# Editing a minibinder against bacterial 3-dehydroquinate dehydratase

The target is bacterial 3-dehydroquinate dehydratase.

Target sequence: MKIFVINGPNLNLLGEREPEIYGNQTLPEIENIITEHAKKLNNVQIEFYQSNHEGEIIDALHSHRECDGIIINAGALTHSSTAISDALQSIDLPAIEVHLSNTNARSEEWRHHSYLSPVCWGVIMGFGHLSYTAALDLLYERLSR

Starting binder: GNVVVLGGIKLPPEIDEETKEKVKKLLQEELKRRGADDITVEDVVAREEPDGLIQVIISARTKKARMVIILKKPSGSEISIEEVVDRILNF

Folding the sequences together gives this model.
């Protein structure tokens, strides 16, 4: 089972910015937590990718159309990018949108809307790194049946 | 005993550094033959699971991506270098 975990703009700065919102964990630490969690599963391949550039995110989605499922945290592009939404719809793979924080609890009203949620199986937000590991479990359970 | 064979190399649980480096070198050489000079093999680990299966974990990276392959195999299973590299390149 091949799972593609993709992180959008500014997530490379996790652990350095706004720890009250995003926590103290770096992106490599979150990747390690996901990997450690995946050791409980059978025959899993995980690729982690991060980019600050909308076009690179789209190209990465296109190049992974042969994977089994996607976990996506598009950062702020979640709230603005119809292009990423169209890319997800076009590759037609199981996808789960994740966020470390609860974006609906943020003060900026633009954070309350997602262009990605309509083309995903679901959304998991507000649980820190558990948003990612829960998404992995959900993909694994539904795809293994 | 309880081993998986990767590219002709026995991977017992808790493989030593010499064995690990041999497997990494074989994987790295095959990646180079395939023109994937931008991919570095980070680690190869084997561990015995409570159910008696052997878990083999291979990690590799580029500047922007990290790839992790987690395989559970019966003792005595053989995995080719080419199969692992195919998984890395075809992700």

All structures and binding outcomes here are computed predictions, and none has been measured.

## 1. p.Ala65Tyr/p.Ile69Thr

In the starting binder, our first reference, loop residue Ala65 touches target Glu47, and Ile69 in strand 5 touches target Gln45. This mutant is predicted to be a better binder and becomes the reference.

Tyr65 reaches target Phe4, Glu47, Tyr49 and His64, while Thr69 keeps the Gln45 contact. The ring plausibly covers an aromatic patch that alanine cannot, though the two edits are not separated.

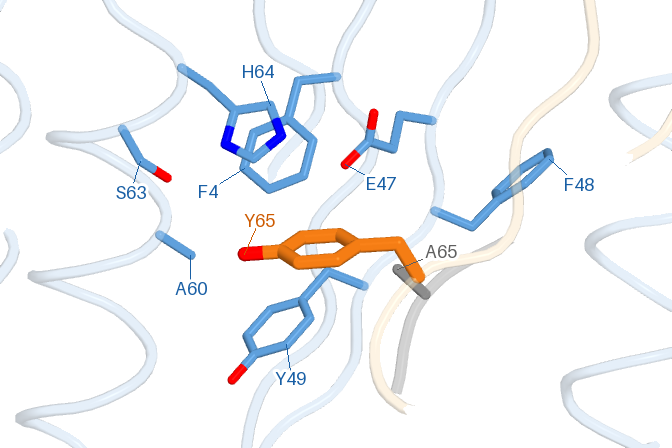
Binder p.Ala65Tyr, with the old side chain gray, the new one orange, and target residues including Phe4, Tyr49 and His64 blue. Throughout, dashed lines are the polar contacts of just the one model drawn; a bond that most other predictions lack is treated as absent in the text.

## 2. p.Arg47Glu/p.Met67Lys/p.Leu71Met/p.Ile88Leu

Binder Arg47 in strand 3 pairs with target Glu36 but sits near the like-charged Lys39. Met67 rests on target Glu47, while Leu71 and Ile88 graze target Asn43 and Gln45. Versus the reference, this is the stronger predicted binder, and all four edits carry forward.

Binder Glu47 now forms a salt bridge with target Lys39, and binder Lys67 forms one with target Glu47. Matching charges is the likeliest explanation, since Met71 and Leu88 make little or no contact.

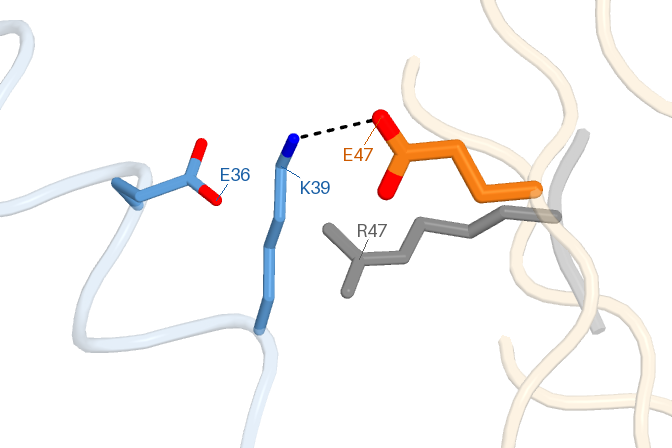
Binder p.Arg47Glu beside target Glu36 and Lys39.

## 3. p.Lys64Ile/p.Arg66Asp/p.Arg87Met/p.Phe91His

Binder Lys64 touches target Tyr49, Arg66 engages target Glu31, Asn32 and Phe48, and Arg87 meets target Gln45. The terminal Phe91 nestles among target residues including Ile3, Phe4, Ile46 and His64. The mutant is modelled to bind far more loosely and is dropped.

No reliable complex emerges, so there are no new contacts to read. Aspartate might repel target Glu31, and histidine may be too polar for the Phe91 pocket.

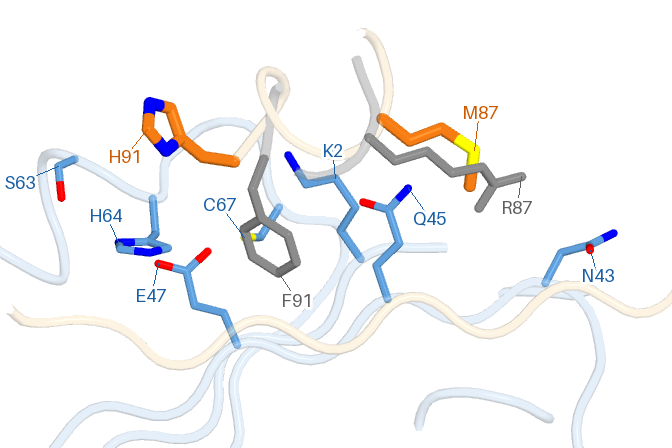
Binder p.Phe91His/p.Arg87Met with target Lys2, Gln45, Glu47 and His64.

## 4. p.Ile15Ser/p.Lys73Arg/p.Arg87Lys

Binder Ile15 and Lys73 have no consistent partner, while Arg87 in helix 2 lies against target Gln45 with a backbone hydrogen bond. The prediction is a better binder, so this becomes the reference.

Lys87 keeps those contacts, Ser15 stays clear, and Arg73 gains a hydrogen bond to target Asn43. That bond may secure the end of strand 5, but its effect is not isolated.

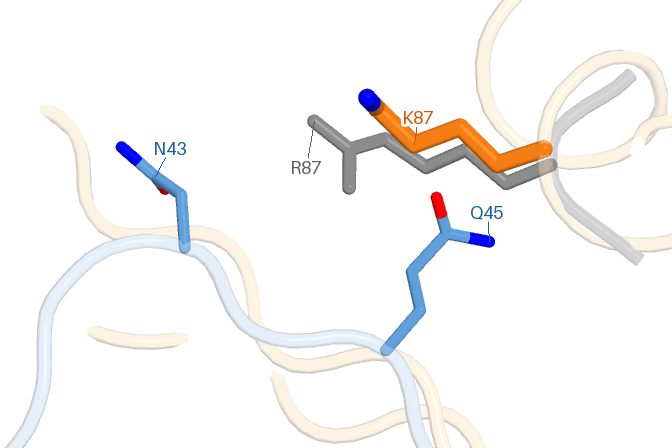
Binder p.Arg87Lys near target Asn43 and Gln45.

## 5. p.Thr62Asn/p.Val68Arg/p.Thr69Ile/p.Met71Leu

Binder Val68 touches target Thr35 and pairs backbones with target Ile46. Thr69 meets target Gln45, Met71 brushes target Asn43, and Thr62 has no regular contact. Against the reference, this is the weaker predicted binder and is not kept.

Arg68 retains the pairing and reaches target Phe48, but binder Arg66 loses its hydrogen bond to target Asn32. A second long, positive side chain may disturb its neighbour.

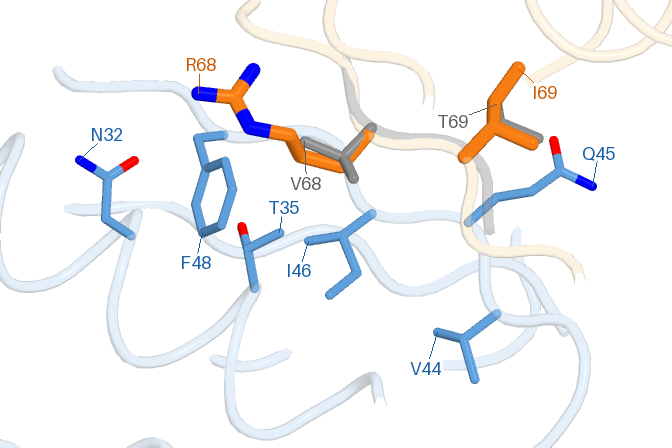
Binder p.Val68Arg/p.Thr69Ile with target Asn32, Thr35, Gln45 and Phe48.

## 6. p.Tyr65Ala/p.Thr69Ile/p.Lys87Arg

Binder Tyr65 covers the aromatic patch and hydrogen-bonds to target Ser63, while Thr69 and Lys87 touch target Gln45. With these three reverted, the design is expected to bind much more loosely.

Ala65 reaches only target Glu47, and binder Phe91 loses target Phe4. Ile69 and Arg87 still touch target Gln45, making the missing ring the main suspect.

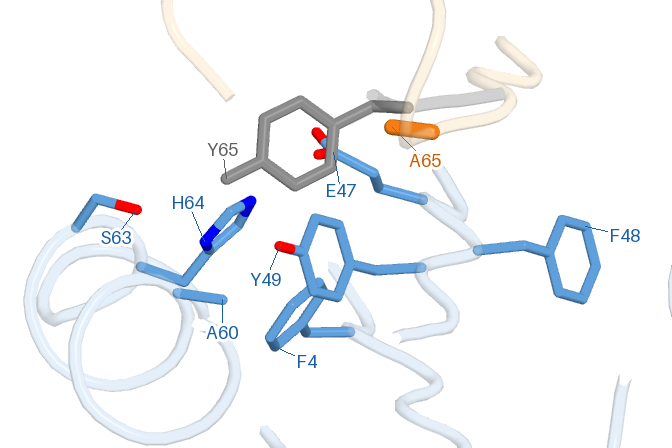
Binder p.Tyr65Ala facing target Phe4, Tyr49, Ser63 and His64.

## 7. p.Val68Leu/p.Lys72Leu/p.Leu88Ile

Binder Val68 sits on target Thr35, and Lys72 hydrogen-bonds to the backbone of target Lys39 and Leu41. Leu88 makes no lasting contact. The calculation points to a far worse binder.

Its placement is uncertain. Leucine cannot reproduce lysine's side-chain bonds at the end of the target helix, and it may fit position 68 less well than the strand-favoring valine.

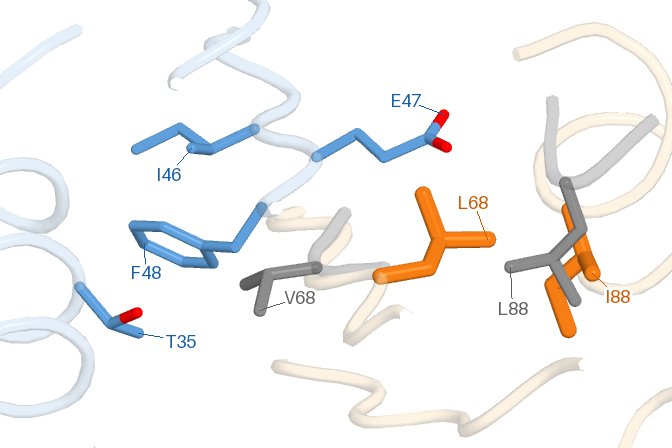
Binder p.Val68Leu/p.Leu88Ile with target Thr35, Ile46, Glu47 and Phe48.

## 8. p.Val68Arg/p.Lys72Pro/p.Asn90Arg

Binder Val68 and Lys72 make backbone hydrogen bonds to target Ile46 and Asn43, while Asn90 skims target Lys2 and Gln45. Versus the reference, predicted binding is far weaker.

The binder docks differently. Arg68 pairs with target Phe48, Pro72 only grazes target Gln45, and Arg90 finds no partner. Proline lacks both a backbone NH and lysine's amine, which could help the strand slip.

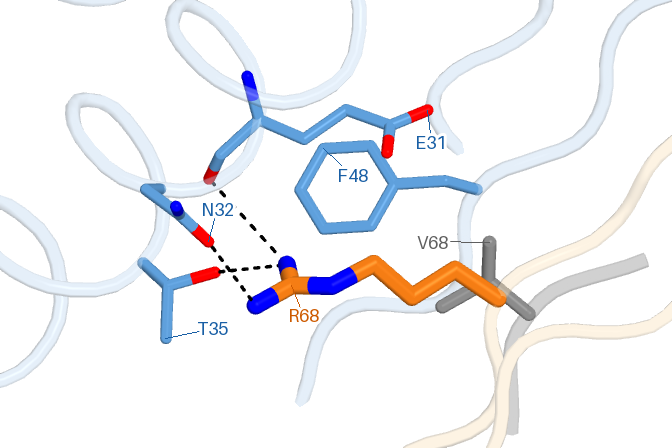
Binder p.Val68Arg near target Glu31, Asn32 and Phe48, with the old binder overlaid on the new pose.

## 9. p.Gln55Trp/p.Phe91Leu

Binder Gln55 in strand 4 leans on target Lys39, and Phe91 fills its pocket. This pair of edits is modelled to loosen binding greatly.

Trp55 adds contact with target Leu41, but Leu91 no longer holds the pocket, and binder Val68 and Ile70 lose contacts with the target helix. Leucine may be too small an anchor, or tryptophan may push the sheet away.

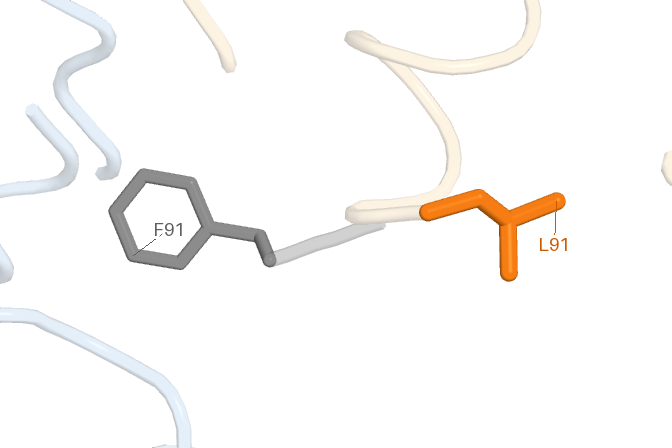
Binder p.Phe91Leu, with the old binder overlaid on the new pose and no target residue drawn.

## 10. p.Tyr65Thr/p.Lys67Leu/p.Lys72Leu/p.Phe91Arg

Binder Tyr65 and Phe91 share target Phe4 and His64, Lys67 pairs with target Glu47, and Lys72 bonds to the target backbone. The predicted result is a much worse binder.

Thr65 hydrogen-bonds to target Glu47 but leaves the aromatic patch, and Arg91 disengages. The leucines give up the salt bridge and side-chain hydrogen bonds. Any of these losses could matter.

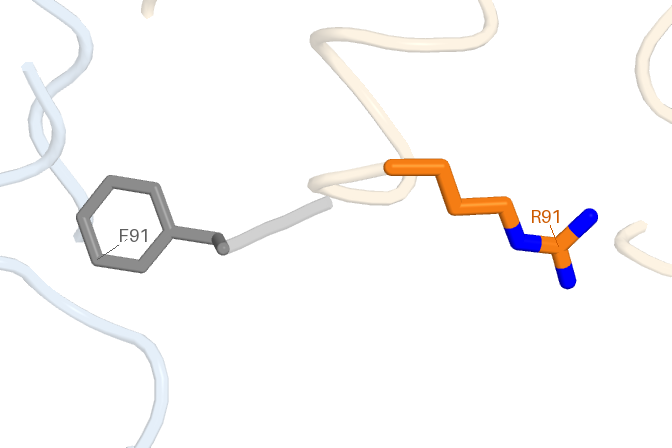
Binder p.Phe91Arg, with the old binder superimposed on the new pose and no target residue drawn.

## 11. p.Glu47Arg/p.Tyr65Ala/p.Thr69Ile/p.Lys87Arg

Binder Glu47 pairs with target Lys39, Tyr65 covers the aromatic patch, and Thr69 and Lys87 contact target Gln45. Compared with the reference, this is a far weaker predicted binder.

Ala65 again leaves the patch, and binder Arg47 puts positive charge beside target Lys39. That looks unfavorable, but mutant 6 suffers a large drop without it, so its separate cost is unclear.

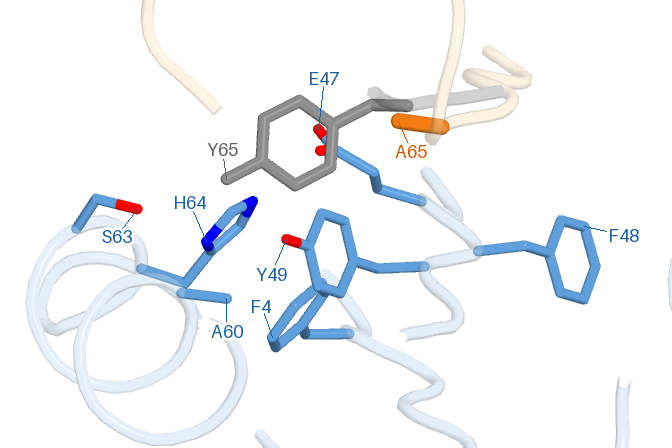
Binder p.Tyr65Ala with target Phe4, Glu47, Tyr49 and His64.

## 12. p.Tyr65Gly/p.Lys67Pro/p.Val68Leu/p.Ile70Ala

Binder Tyr65, Lys67 and Val68 contact the target's aromatic patch, Glu47 and Thr35 respectively. Ile70 lies against target Ala38 and Lys39. The mutant is expected to hold the target far more loosely.

The model settles on no dependable arrangement. Proline probably distorts the pairing strand, while glycine and alanine remove packing surface on either side.

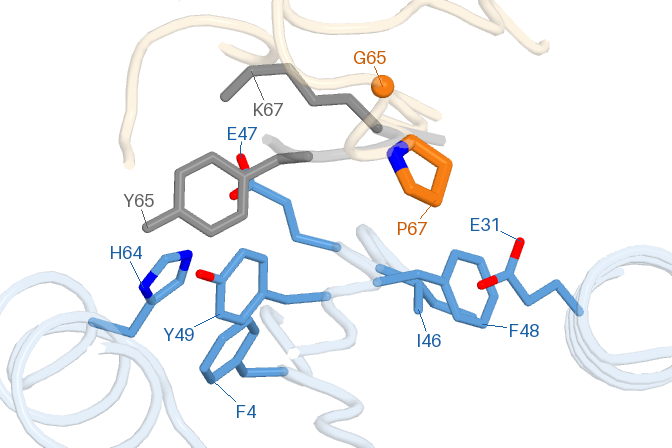
Binder p.Tyr65Gly/p.Lys67Pro laid onto the reference pose, near target Phe4, Glu47 and Tyr49.

## 13. p.Glu49Asp/p.Tyr65Gln/p.Ile70Phe/p.Phe91Trp

Binder Glu49 grazes target Lys39, Ile70 meets the same helix, and Tyr65 and Phe91 both touch target Phe4 and His64. This one is computed to be a far worse binder.

Asp49 loses contact, while Phe70 adds target Thr35 and Ile46. Trp91 stays at the pocket, yet neither it nor Gln65 touches target Phe4 or His64, and binder Lys67 loses its salt bridge. Extra bulk apparently does not make up for those losses.

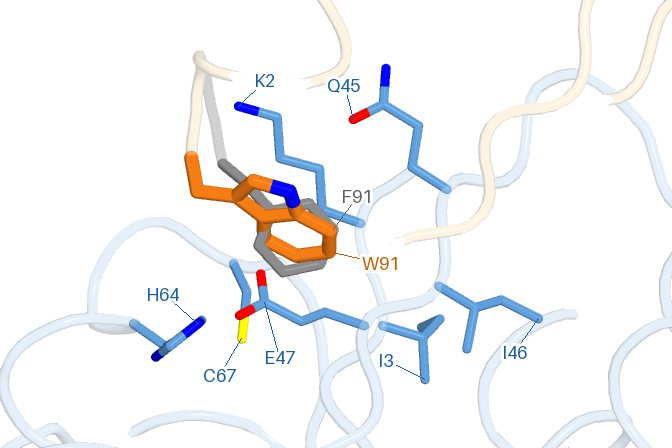
Binder p.Phe91Trp among target Lys2, Ile3, Glu47 and Cys67.

## 14. p.Lys64Ala/p.Arg66Glu/p.Phe91Ile

Binder Lys64 touches target Tyr49, Arg66 forms a salt bridge with target Glu31, and Phe91 occupies its pocket. Next to the reference, this is much the weaker predicted binder.

Ala64 keeps its contact and Glu66 keeps the backbone pairing, but Glu66 now faces the like-charged target Glu31. Ile91 loses the pocket. Repulsion and a missing anchor probably both contribute.

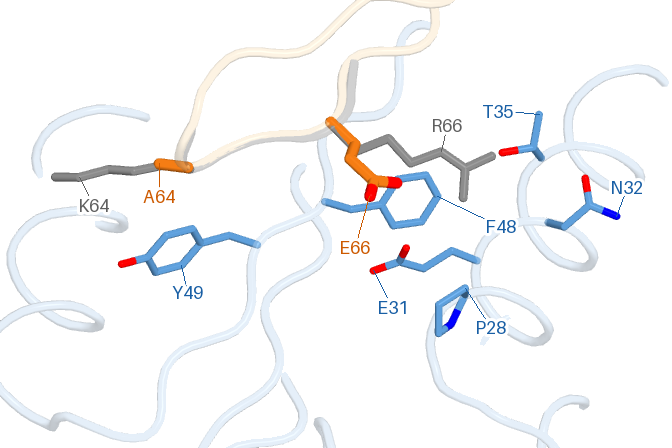
Binder p.Arg66Glu/p.Lys64Ala with target Glu31, Asn32, Phe48 and Tyr49.

## 15. p.Gln55Ile/p.Ile70Ala/p.Lys72Leu

Binder Gln55, Ile70 and Lys72 converge on target Lys39, the first two by packing and the third by a hydrogen bond. Modelled binding is far looser with these edits.

No trustworthy pose is available. Stripping nonpolar surface and a hydrogen-bond donor together may release this end of the interface.

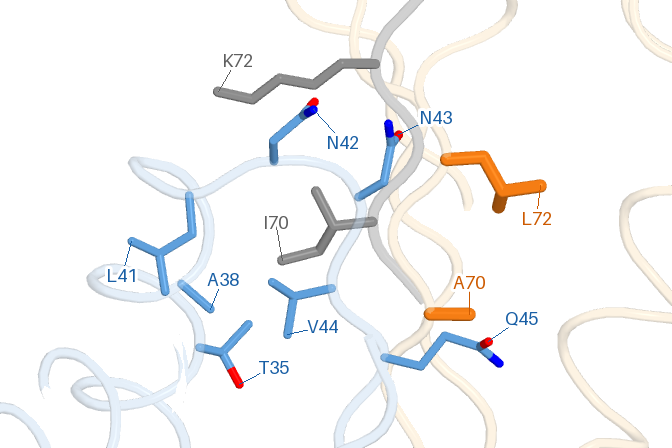
Binder p.Ile70Ala/p.Lys72Leu laid onto the reference pose, near target Ala38, Leu41 and Asn43.

## 16. p.Ile57Gly/p.Arg66Glu/p.Ile70His/p.Phe91Tyr

Binder Ile57 and Ile70 press against target Lys39, Arg66 pairs with target Glu31, and Phe91 sits in its pocket. The prediction is a much worse binder.

The complex is too uncertain to inspect. Lost isoleucine packing and the reversed charge are plausible causes, so this says little about tyrosine's extra hydroxyl alone.

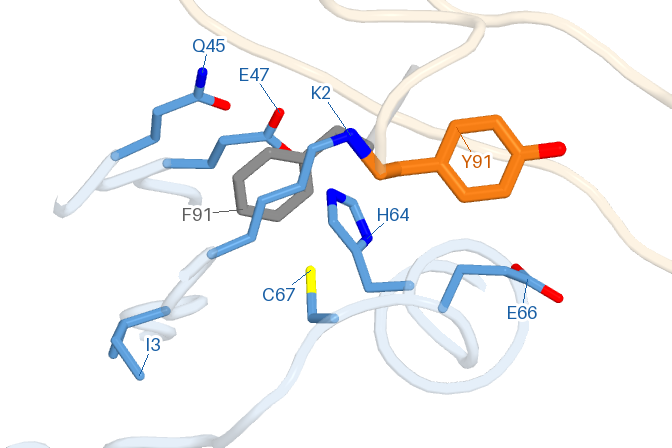
Binder p.Phe91Tyr with target Lys2, Ile3, His64 and Cys67.

## 17. p.Glu47Asp/p.Glu49Trp/p.Gln55Ile/p.Phe91Arg

Binder Glu47, Gln55 and, marginally, Glu49 contact target Lys39, while Phe91 fills the pocket. Versus the reference, the mutant is expected to be far weaker.

Asp47 and Trp49 only brush target Lys39, and Ile55 and Arg91 make no stable contact. Aspartate may be too short for the salt bridge, though the vacated pocket could also explain the drop.

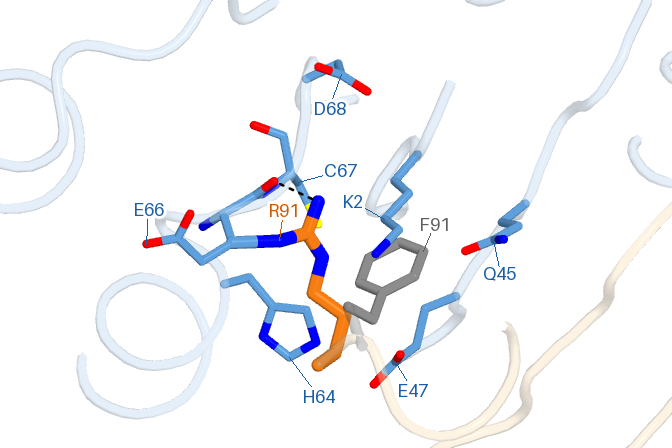
Binder p.Phe91Arg with target Lys2, Glu47, His64 and Cys67.

## 18. p.Tyr65Gly/p.Val68Arg/p.Met71Tyr/p.Lys72Leu

Binder Tyr65 covers the aromatic patch, Val68 touches target Thr35, Met71 skims target Asn43, and Lys72 bonds to the target backbone. The mutant comes out as a far worse predicted binder.

It cannot be placed with confidence. The edits at 65, 68 and 72 each appear in other weaker mutants, so Tyr71 cannot be judged here.

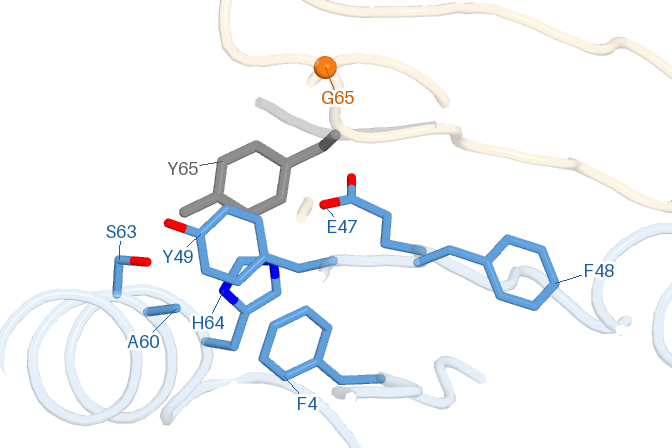
Binder p.Tyr65Gly laid onto the reference pose, near target Phe4, Tyr49 and His64.

## What the predictions favor

The best design is mutant 4, which also carries the edits of mutants 1 and 2. It has a confidently modelled interface and is predicted to bind far better than the start.

Final binder: GNVVVLGGIKLPPESDEETKEKVKKLLQEELKRRGADDITVEDVVAEEEPDGLIQVIISARTKKYRKVTIMKRPSGSEISIEEVVDKLLNF

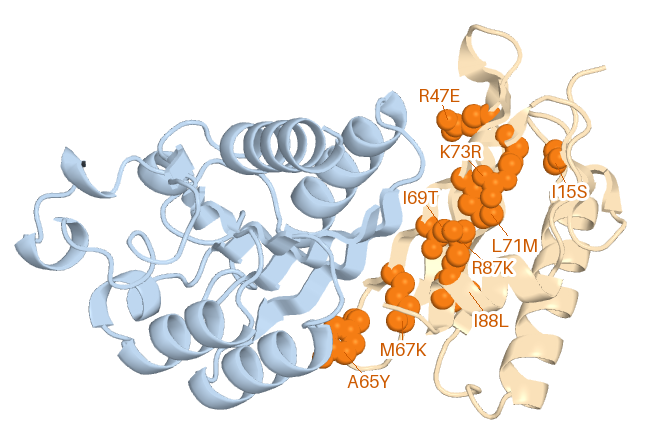
The final complex, with the target pale blue, the binder pale orange, and side chains that differ from the start as orange spheres.

The predictions favor a binder strand whose residues 66, 68 and 70 pair backbones with target Phe48, Ile46 and Val44. Branched, nonpolar Val68 and Ile70 suit the adjacent target helix. Two binder rings add packing: Tyr65 over target Phe4, Tyr49 and His64, and Phe91 in the neighbouring pocket.

Around this core, they favor complementary charges: binder Glu47 against target Lys39, binder Arg66 against target Glu31, and binder Lys67 against target Glu47. Long hydrogen-bond donors at binder 72 and 73 suit the end of the target helix and the loop after it.

Avoid shrinking binder Tyr65, replacing Phe91 or Lys72, enlarging Val68, making position 66 acidic, or putting proline in the pairing strand. All edits come in groups, so these preferences are inferred from recurring patterns.